# Mutating a minibinder against a Sel1 repeat family protein

The target, a Sel1 repeat family protein: MNNFKILFITIGLMFSMNLFANPIFSDDLLKRATNGDTSAQLELADVYIYGWGIEENETQAEFWATKSAESGNVKAMQWLGEGYATYAGLVGDMDPADADEHYKKAFKWFSKGTQLNDADCMVGLANLYSSGDGVEQDTHKALELRKKAAALGNKQAMRDIAFMYEYGLGVEKNLEIAKYWSEKGKI

The starting minibinder, 65 residues long: MPGQFRVALRKVAKGDPELYERMVEVAREVEEENPDLSDSDVIRKQVRAVKKVRREFREEQEAAA

Predicted complex (target, then binder):
Amino acid sequence: MNNFKILFITIGLMFSMNLFANPIFSDDLLKRATNGDTSAQLELADVYIYGWGIEENETQAEFWATKSAESGNVKAMQWLGEGYATYAGLVGDMDPADADEHYKKAFKWFSKGTQLNDADCMVGLANLYSSGDGVEQDTHKALELRKKAAALGNKQAMRDIAFMYEYGLGVEKNLEIAKYWSEKGKI
Amino acid sequence: MPGQFRVALRKVAKGDPELYERMVEVAREVEEENPDLSDSDVIRKQVRAVKKVRREFREEQEAAA
């Protein structure tokens, strides 16, 4: 590799780090978030959850992600839904009331994102219906949501549909249909 | 590992540093063993693995009591 190729690769990596580097807390980020920039609000939530340039603070992270989601940011809706559902799943039988409370919070945010046609929120909502987490179990609704997400190109939804047909979960078992969806869901 | 997942692990460990470290270790192993899976698929596997670690830890504590 000559010096020019090495320099280009290094510059590309530096740009990638600068463009996709983790955000760090700054007065500018806080100002943009306070002024209603919904992307800045979600970025600030990440800053607080990871402690990038400021002490970790889950309460502040939830606050800023919630402000972003309330302003229509579907990425923040998915962020909140995933956080609540993950916590609830981990708590599980240790504290069923706490798990149910958090699953219901996840249901609220995934439902809002689904109404806004966000495929990741549809997958999250389908998972809640599939397992009966925070909502009465409904495998037919789960399949419906996964098909909608798959139609939007969501690969996870395609793999989830494949799993349903492989094991006959809410559908008649069909390995040929399962294979079709598994192939479509390949990353 | 997503920050929300790490925070959830700390809450679930309820201040037990040994349990927390075991859950983080297994979650890291799942991520390393599955480099081609989407983030969502990795998280799903991590939740299952962490729940297993938590169950085993509880059983060990009960057996030692």
């Amino acid at each position: 590799m000559n010096n020019f190729k090495i320099l280009f690769i290094t510059i590309g990596l530096m740009f990638s780090m600068n463009l996709f580097a983790n955000p760090i807390f700054s007065d500018d980020l806080l100002k943009r978030a306070t002024n209603g920039d919904t992307s800045a609000q979600l970025e600030l939530a990440d800053v607080y959850i990871y402690g990038w340039g400021i002490e970790e603070n889950e309460t502040q992270a939830e606050f800023w992600a919630t402000k972003s989601a309330e302003s229509g940011n579907v990425k923040a809706m998915q962020w909140l839904g995933e956080g609540y559902a993950t916590y609830a799943g981990l708590v599980g039988d240790m504290d069923p009331a706490d798990a149910d409370e958090h699953y219901k919070k996840a249901f609220k945010w995934f439902s809002k994102g689904t109404q806004l046609n966000d495929a990741d929120c549809m997958v999250g909502l389908a998972n809640l219906y599939s397992s009966g987490d925070g909502v009465e179990q409904d495998t037919h609704k789960a399949l419906e949501l996964r098909k909608k997400a798959a139609a939007l190109g969501n690969k996870q939804a395609m793999r989830d549909i494949a799993f349903m047909y492989e094991y006959g979960l809410g559908v008649e078992k069909n390995l040929e249909i399962a294979k079709y969806w598994s192939e479509k869901g390949k990353i | 590992m997503p920050g929300q997942f790490r925070v959830a692990l700390r809450k679930v460990a309820k201040g037990d540093p040994e349990l927390y470290e075991r859950m983080v270790e297994v979650a890291r192993e799942v991520e390393e063993e599955n480099p081609d899976l989407s983030d969502s698929d990795v998280i799903r596997k991590q939740v299952r693995a962490v729940k297993k670690v938590r169950r085993e830890f509880r059983e060990e504590q009960e057996a030692a009591a």

The site was mostly helical. The binder's first helix lay across the target's nonpolar and aromatic I49, W79, Y87 and L90, while binder R6, R10 and K11 paired with the target's acidic E56 and E58. The third helix also covered target L90 and made polar contacts with target Q156, R159 and D160.

All structures and binding outcomes here were computed, not measured in a laboratory. Each trial mutated the best design so far, called the incumbent.

## 1. G3I+R6M

G3I+R6M loosened the binder's predicted grip. In the first helix, G3 had made a backbone hydrogen bond to target Y50, while R6 had bonded to the backbone of target I49 and paired with target E56. Methionine cannot form that salt bridge, but the variant could not be placed reliably, and neither mutation was tested alone.

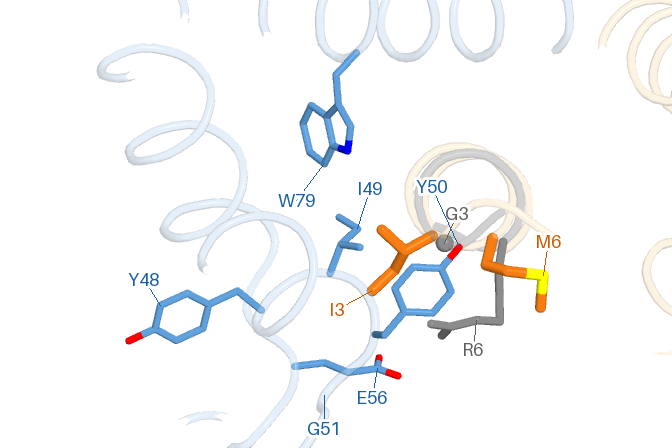
G3I+R6M laid onto the earlier design's pose near target I49, Y50 and E56, with old side chains gray, new ones orange and target residues blue. Throughout, dashed lines are the polar contacts of just the one model drawn; a bond that most other predictions lack is treated as absent in the text.

## 2. G3P+Q4Y

With G3P+Q4Y, binding was predicted to improve, and both mutations were carried forward. P3 rested against target W79, while binder M1 took over the backbone bond to target Y50. Q4 had hydrogen-bonded to the backbone of target W79; Y4 instead lay against target I49, G83 and Y84. Rings plausibly suited this largely nonpolar patch, though the credit belonged to the pair.

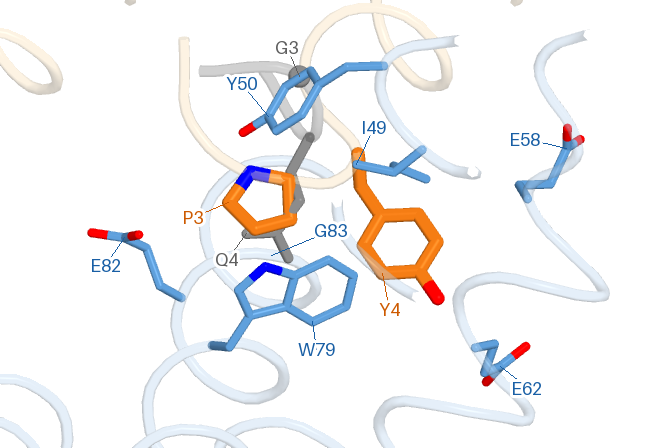
G3P+Q4Y near target I49, Y50, W79 and G83.

## 3. R6P

The sequence containing R6P bound far more loosely in the prediction. Arginine had formed a salt bridge with target E56 and both leaned on target Y50 and bonded to its backbone. Proline only grazed target I49 and E56. Lacking a backbone NH, it may also have strained the first helix.

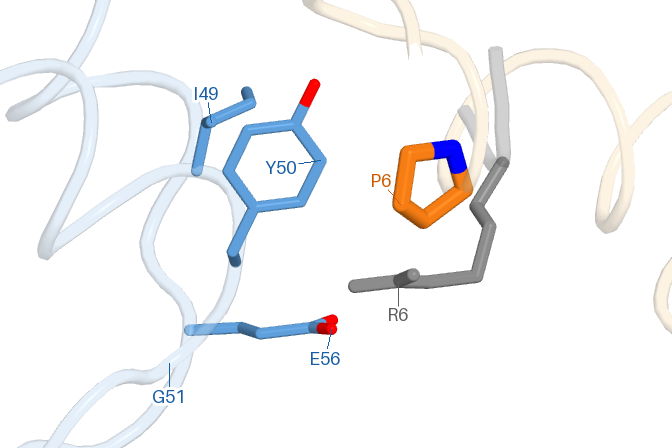
R6P near target I49, Y50 and E56.

## 4. Y4R+F5M

Y4R+F5M greatly weakened the modelled grip. R4 gained a salt bridge to target E82 and contact with W79, but gave up target I49 and Y84. M5 kept phenylalanine's contact with target T86 and lost L90. The new charge pair apparently could not make up for removing two aromatic rings.

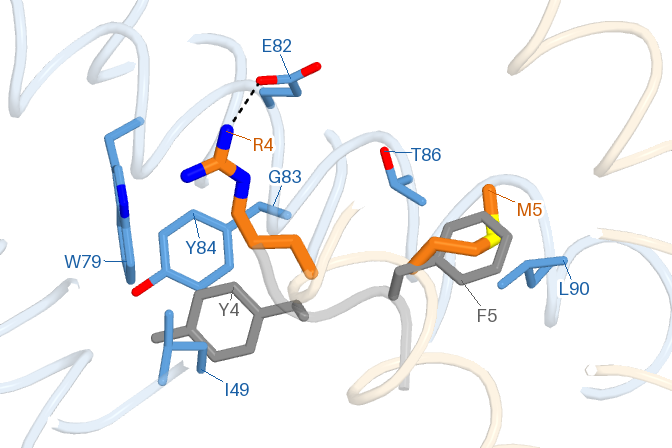
Y4R+F5M near target W79, E82, T86 and L90.

## 5. R10H

With R10H, binding was expected to be severely compromised. Histidine still hydrogen-bonded to target E56 and touched E58, but arginine's salt bridge to E56 was gone. This acidic patch seemed to prefer a long, positive side chain to a shorter, mostly neutral one.

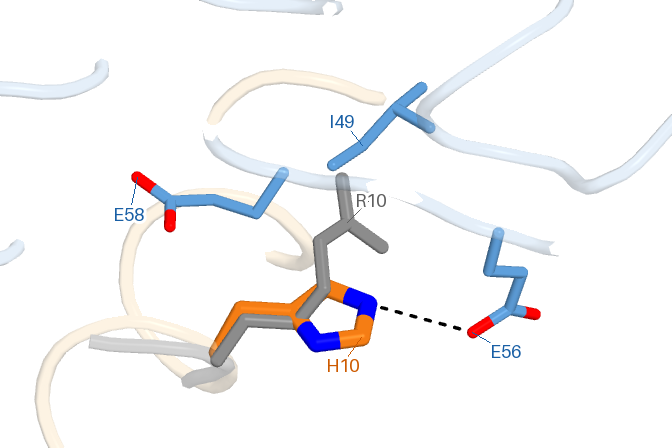
R10H near target E56 and E58, with the old binder laid onto the new pose.

## 6. A8F

The A8F variant was predicted to bind far more loosely. Alanine's methyl group had sat against target Y87 and L90, and with phenylalanine no dependable binding arrangement emerged. The ring was probably too large for the space beneath the first helix.

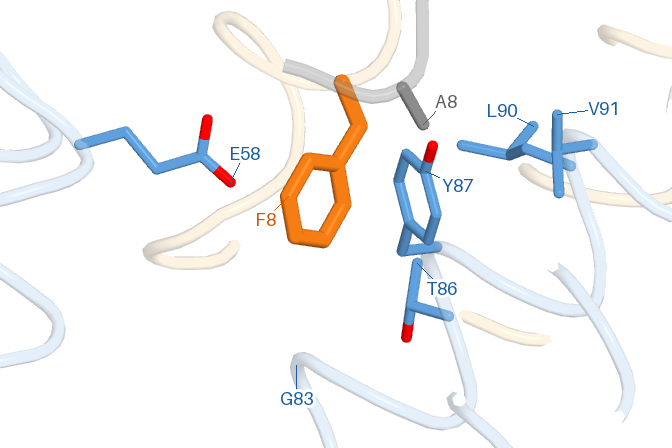
A8F near target T86, Y87 and L90.

## 7. R44G

R44G left the computed grip about as it was and was not kept. In the third helix, arginine had bonded to target N127 and paired with D160, but also sat near the target's positive R146. Glycine made no lasting contact, so the lost attraction and relieved repulsion may have cancelled.

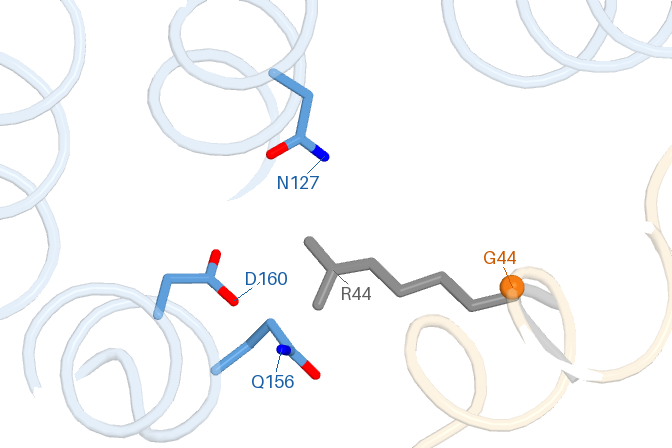
R44G near target N127, Q156 and D160.

## 8. A8Y

With A8Y, predicted binding suffered badly. Like phenylalanine, tyrosine left the binder without a convincing placement. Its hydroxyl offered no rescue, supporting the idea that alanine's niche against target Y87 and L90 could not hold an aromatic ring.

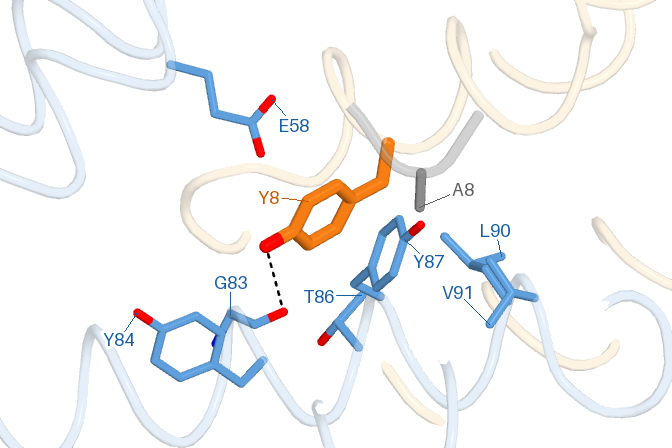
A8Y near target T86, Y87 and L90.

## 9. V7F+R58L

The sequence containing V7F+R58L bound more tightly in the model and became the incumbent. V7 had touched target E58 and Y87. In a shifted pose, F7 reached target I49, E58, E62, W79, G83 and Y84, and binder P3 gained target D46 and Y50. In the third helix, L58 brushed target M94, where arginine had made no stable contact. The contacts suggested that the ring filled space valine had left open, but V7F was not tested alone.

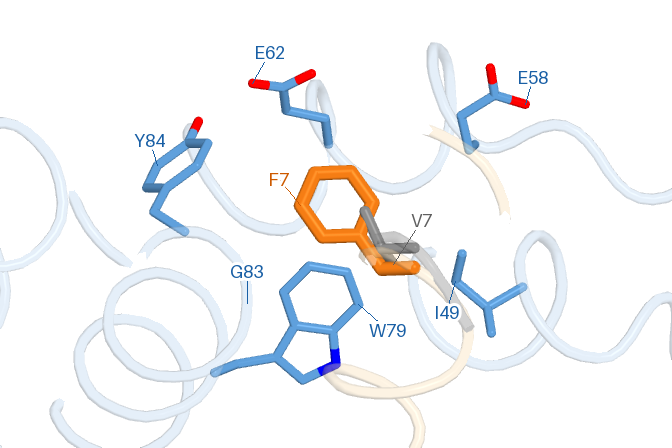
V7F near target I49, W79 and Y84, with the old binder laid onto the new pose.

## 10. M1G+L9A

M1G+L9A sharply loosened the predicted grip. At the binder's N-terminus, glycine kept the backbone bond to target Y50, and binder position 9 only skimmed target L90 before and after. Binder F7 lost contact with target E58, but that hardly explained so large a drop.

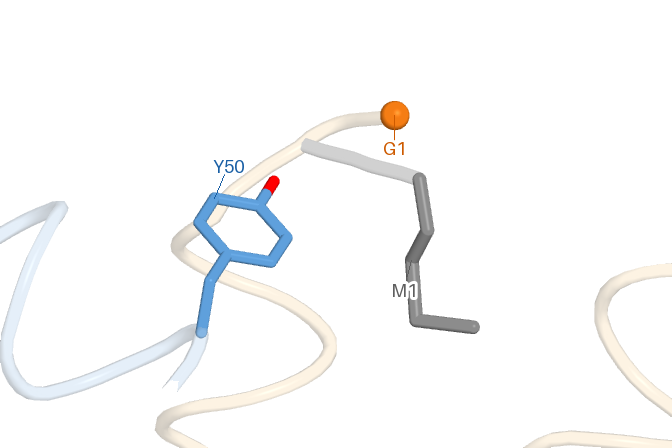
M1G near target Y50.

## 11. A8P

With A8P, binding was expected to be much weaker. Alanine had been nestled against target T86 and Y87, whereas the proline variant could not be positioned with confidence. Proline often distorts helices, but there were no reliable contacts to confirm that here.

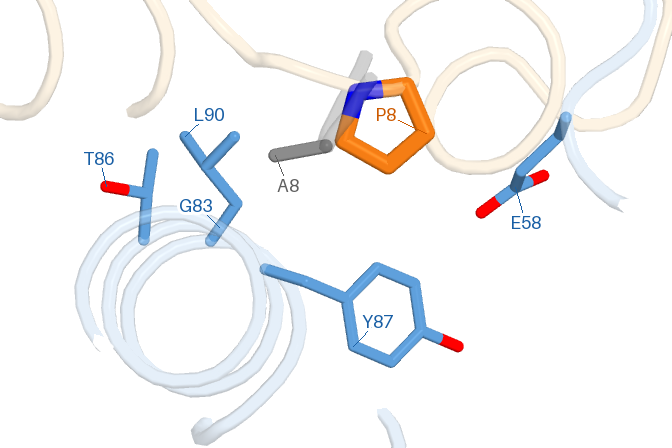
A8P near target G83, T86 and Y87.

## 12. P3K+Y20R

The P3K+Y20R variant was computed to bind far more loosely. K3 kept proline's contacts with target D46, Y50 and W79, adding a salt bridge to D46 and a backbone bond to Y50. In the second helix, R20 lost tyrosine's faint contact with target E56. The contacts did not explain the result: further salt bridges even appeared elsewhere.

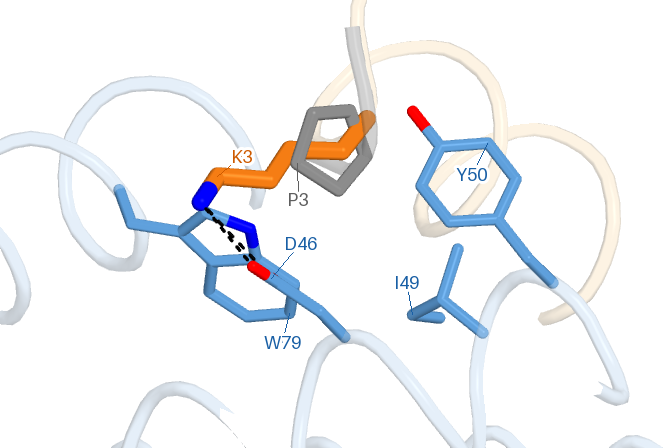
P3K near target D46, Y50 and W79.

## 13. P3G+Y4F

P3G+Y4F kept the modelled grip roughly unchanged, and the incumbent stayed. Glycine exchanged proline's packing for a backbone bond to target Y50. F4 retained target W79 and E82 and added G83. The tyrosine hydroxyl therefore looked dispensable, at least in this pairing.

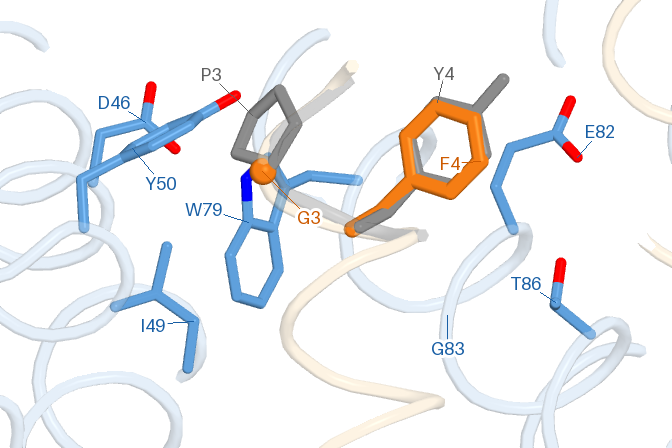
P3G+Y4F near target Y50, W79, E82 and G83.

## 14. L9A

With L9A alone, predicted binding was compromised. Both side chains made only glancing contact with target L90, so the interface offered no explanation; leucine may have supported the binder's own fold. The loss was smaller than with M1G+L9A, suggesting that M1G had added a cost.

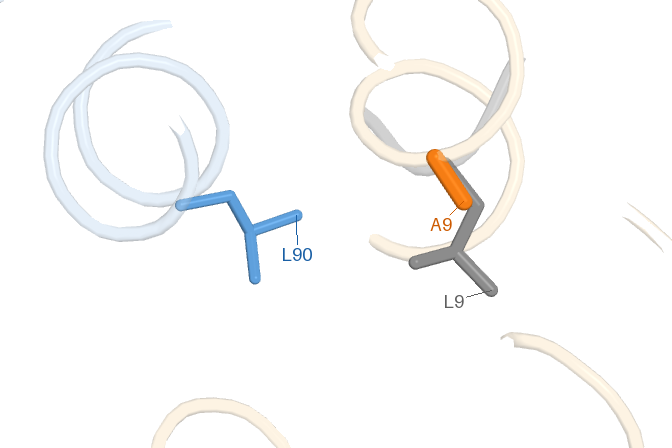
L9A near target L90.

## 15. P2K

The sequence containing P2K was predicted to bind more tightly and became the incumbent. In the binder's N-terminal loop, lysine merely brushed target Y50, as proline had. Binder R6 gained a hydrogen bond to the backbone of target I49. A more flexible loop may have let the helix settle, though the cause remained uncertain.

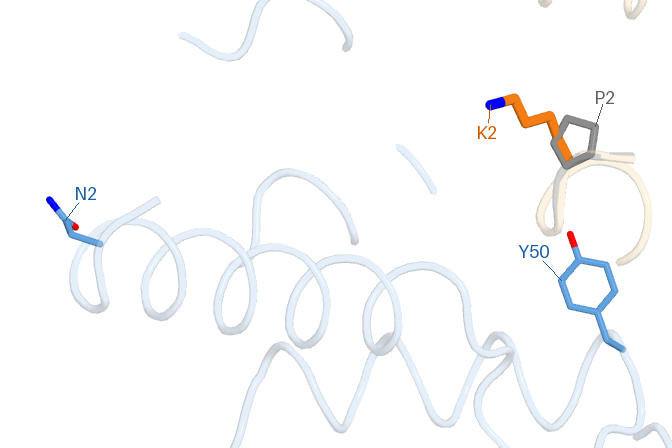
P2K near target N2 and Y50.

## 16. A8P+Y20F

A8P+Y20F left the computed grip about the same and was not adopted. P8 preserved alanine's contacts with target T86 and Y87, while F20 lost tyrosine's hydrogen bond to target E56. New bonds linked binder K11 to target H102, and binder K51 and R54 to the target backbone at G89 and L90. Proline could evidently fit in this setting.

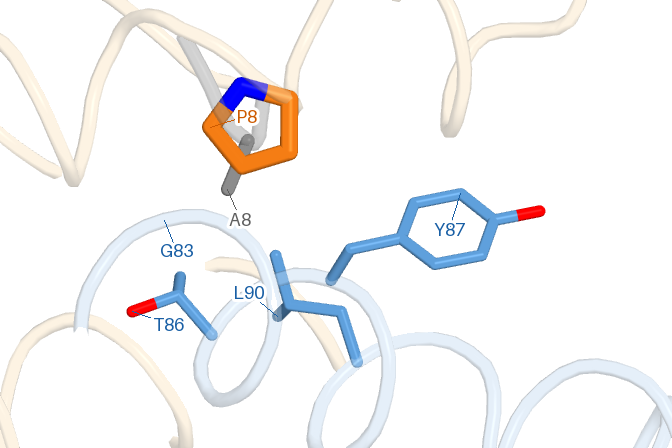
A8P near target T86, Y87 and L90.

## 17. Y20F

With Y20F alone, predicted binding was essentially untouched, and the incumbent stayed. Removing the hydroxyl broke the hydrogen bond to target E56 and left only a light contact, so that bond probably contributed little.

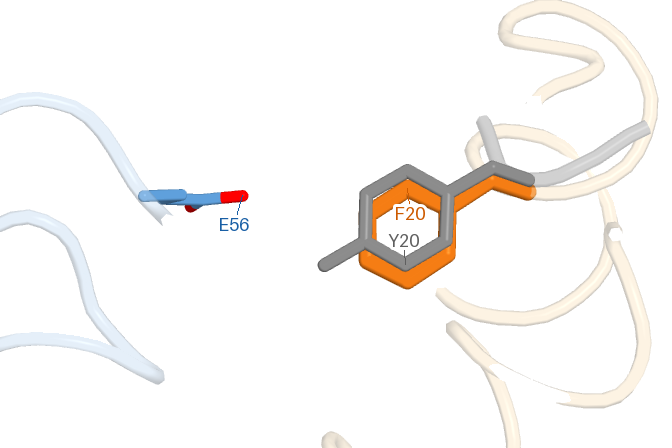
Y20F near target E56.

## 18. A8P

The sequence containing A8P, now alongside K2 and Y20, bound far more loosely in the prediction. Proline kept target Y87 but lost T86. Binder M1, P3 and R6 also lost contacts with target Y50, W79 and I49, respectively, suggesting that the helix had been unseated. The contacts did not reveal why adding Y20F had made proline tolerable.

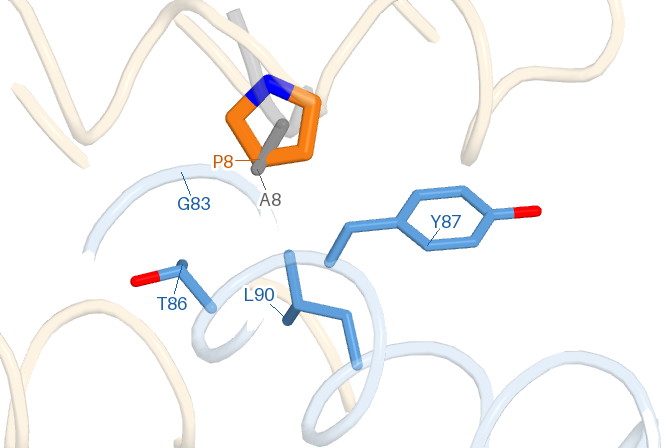
A8P near target G83, T86, Y87 and L90.

## The best design and what the target wants

The best design came from trial 15 and carried P2K+G3P+Q4Y+V7F+R58L. It was predicted to bind far better than the start, with a confidently modelled interface.

Its sequence: MKPYFRFALRKVAKGDPELYERMVEVAREVEEENPDLSDSDVIRKQVRAVKKVRREFLEEQEAAA

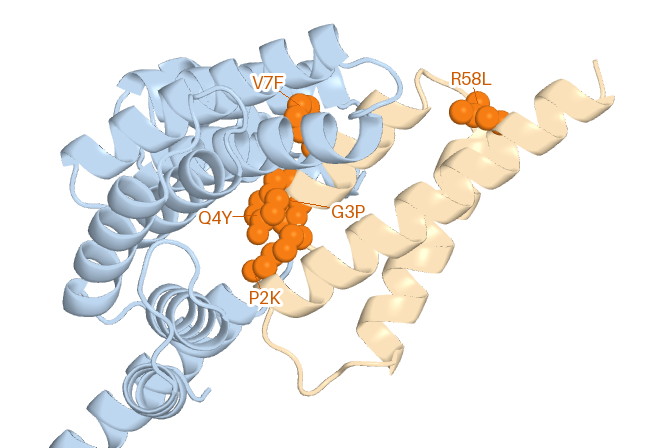
The whole final complex, with the target pale blue, the binder pale orange and side chains that differ from the start as orange spheres.

The predictions favored an interface carried by the binder's first helix. That meant aromatic rings at positions 4, 5 and 7, facing the target surface around I49, W79, G83 and T86, and arginines at 6 and 10 to pair with target E56. Small alanine suited position 8, against target T86 and Y87. They also favored binder K2 and L9, and probably M1, for less visible reasons. Binder P3 fitted against target Y50 and W79, though glycine was tolerated alongside Y4F. In the third helix, binder V47, V50, K51 and L58 covered target L90 and M94, while binder R44 and the second helix's Y20 hydroxyl appeared expendable.

The predictions argued against aromatic bulk at binder position 8, against replacing either E56-facing arginine, and against proline at 6 or, in most settings, at 8. They also disfavored both variants that swapped a ring at position 3 or 4 for a positive charge, despite the new salt bridges, although each carried a second mutation.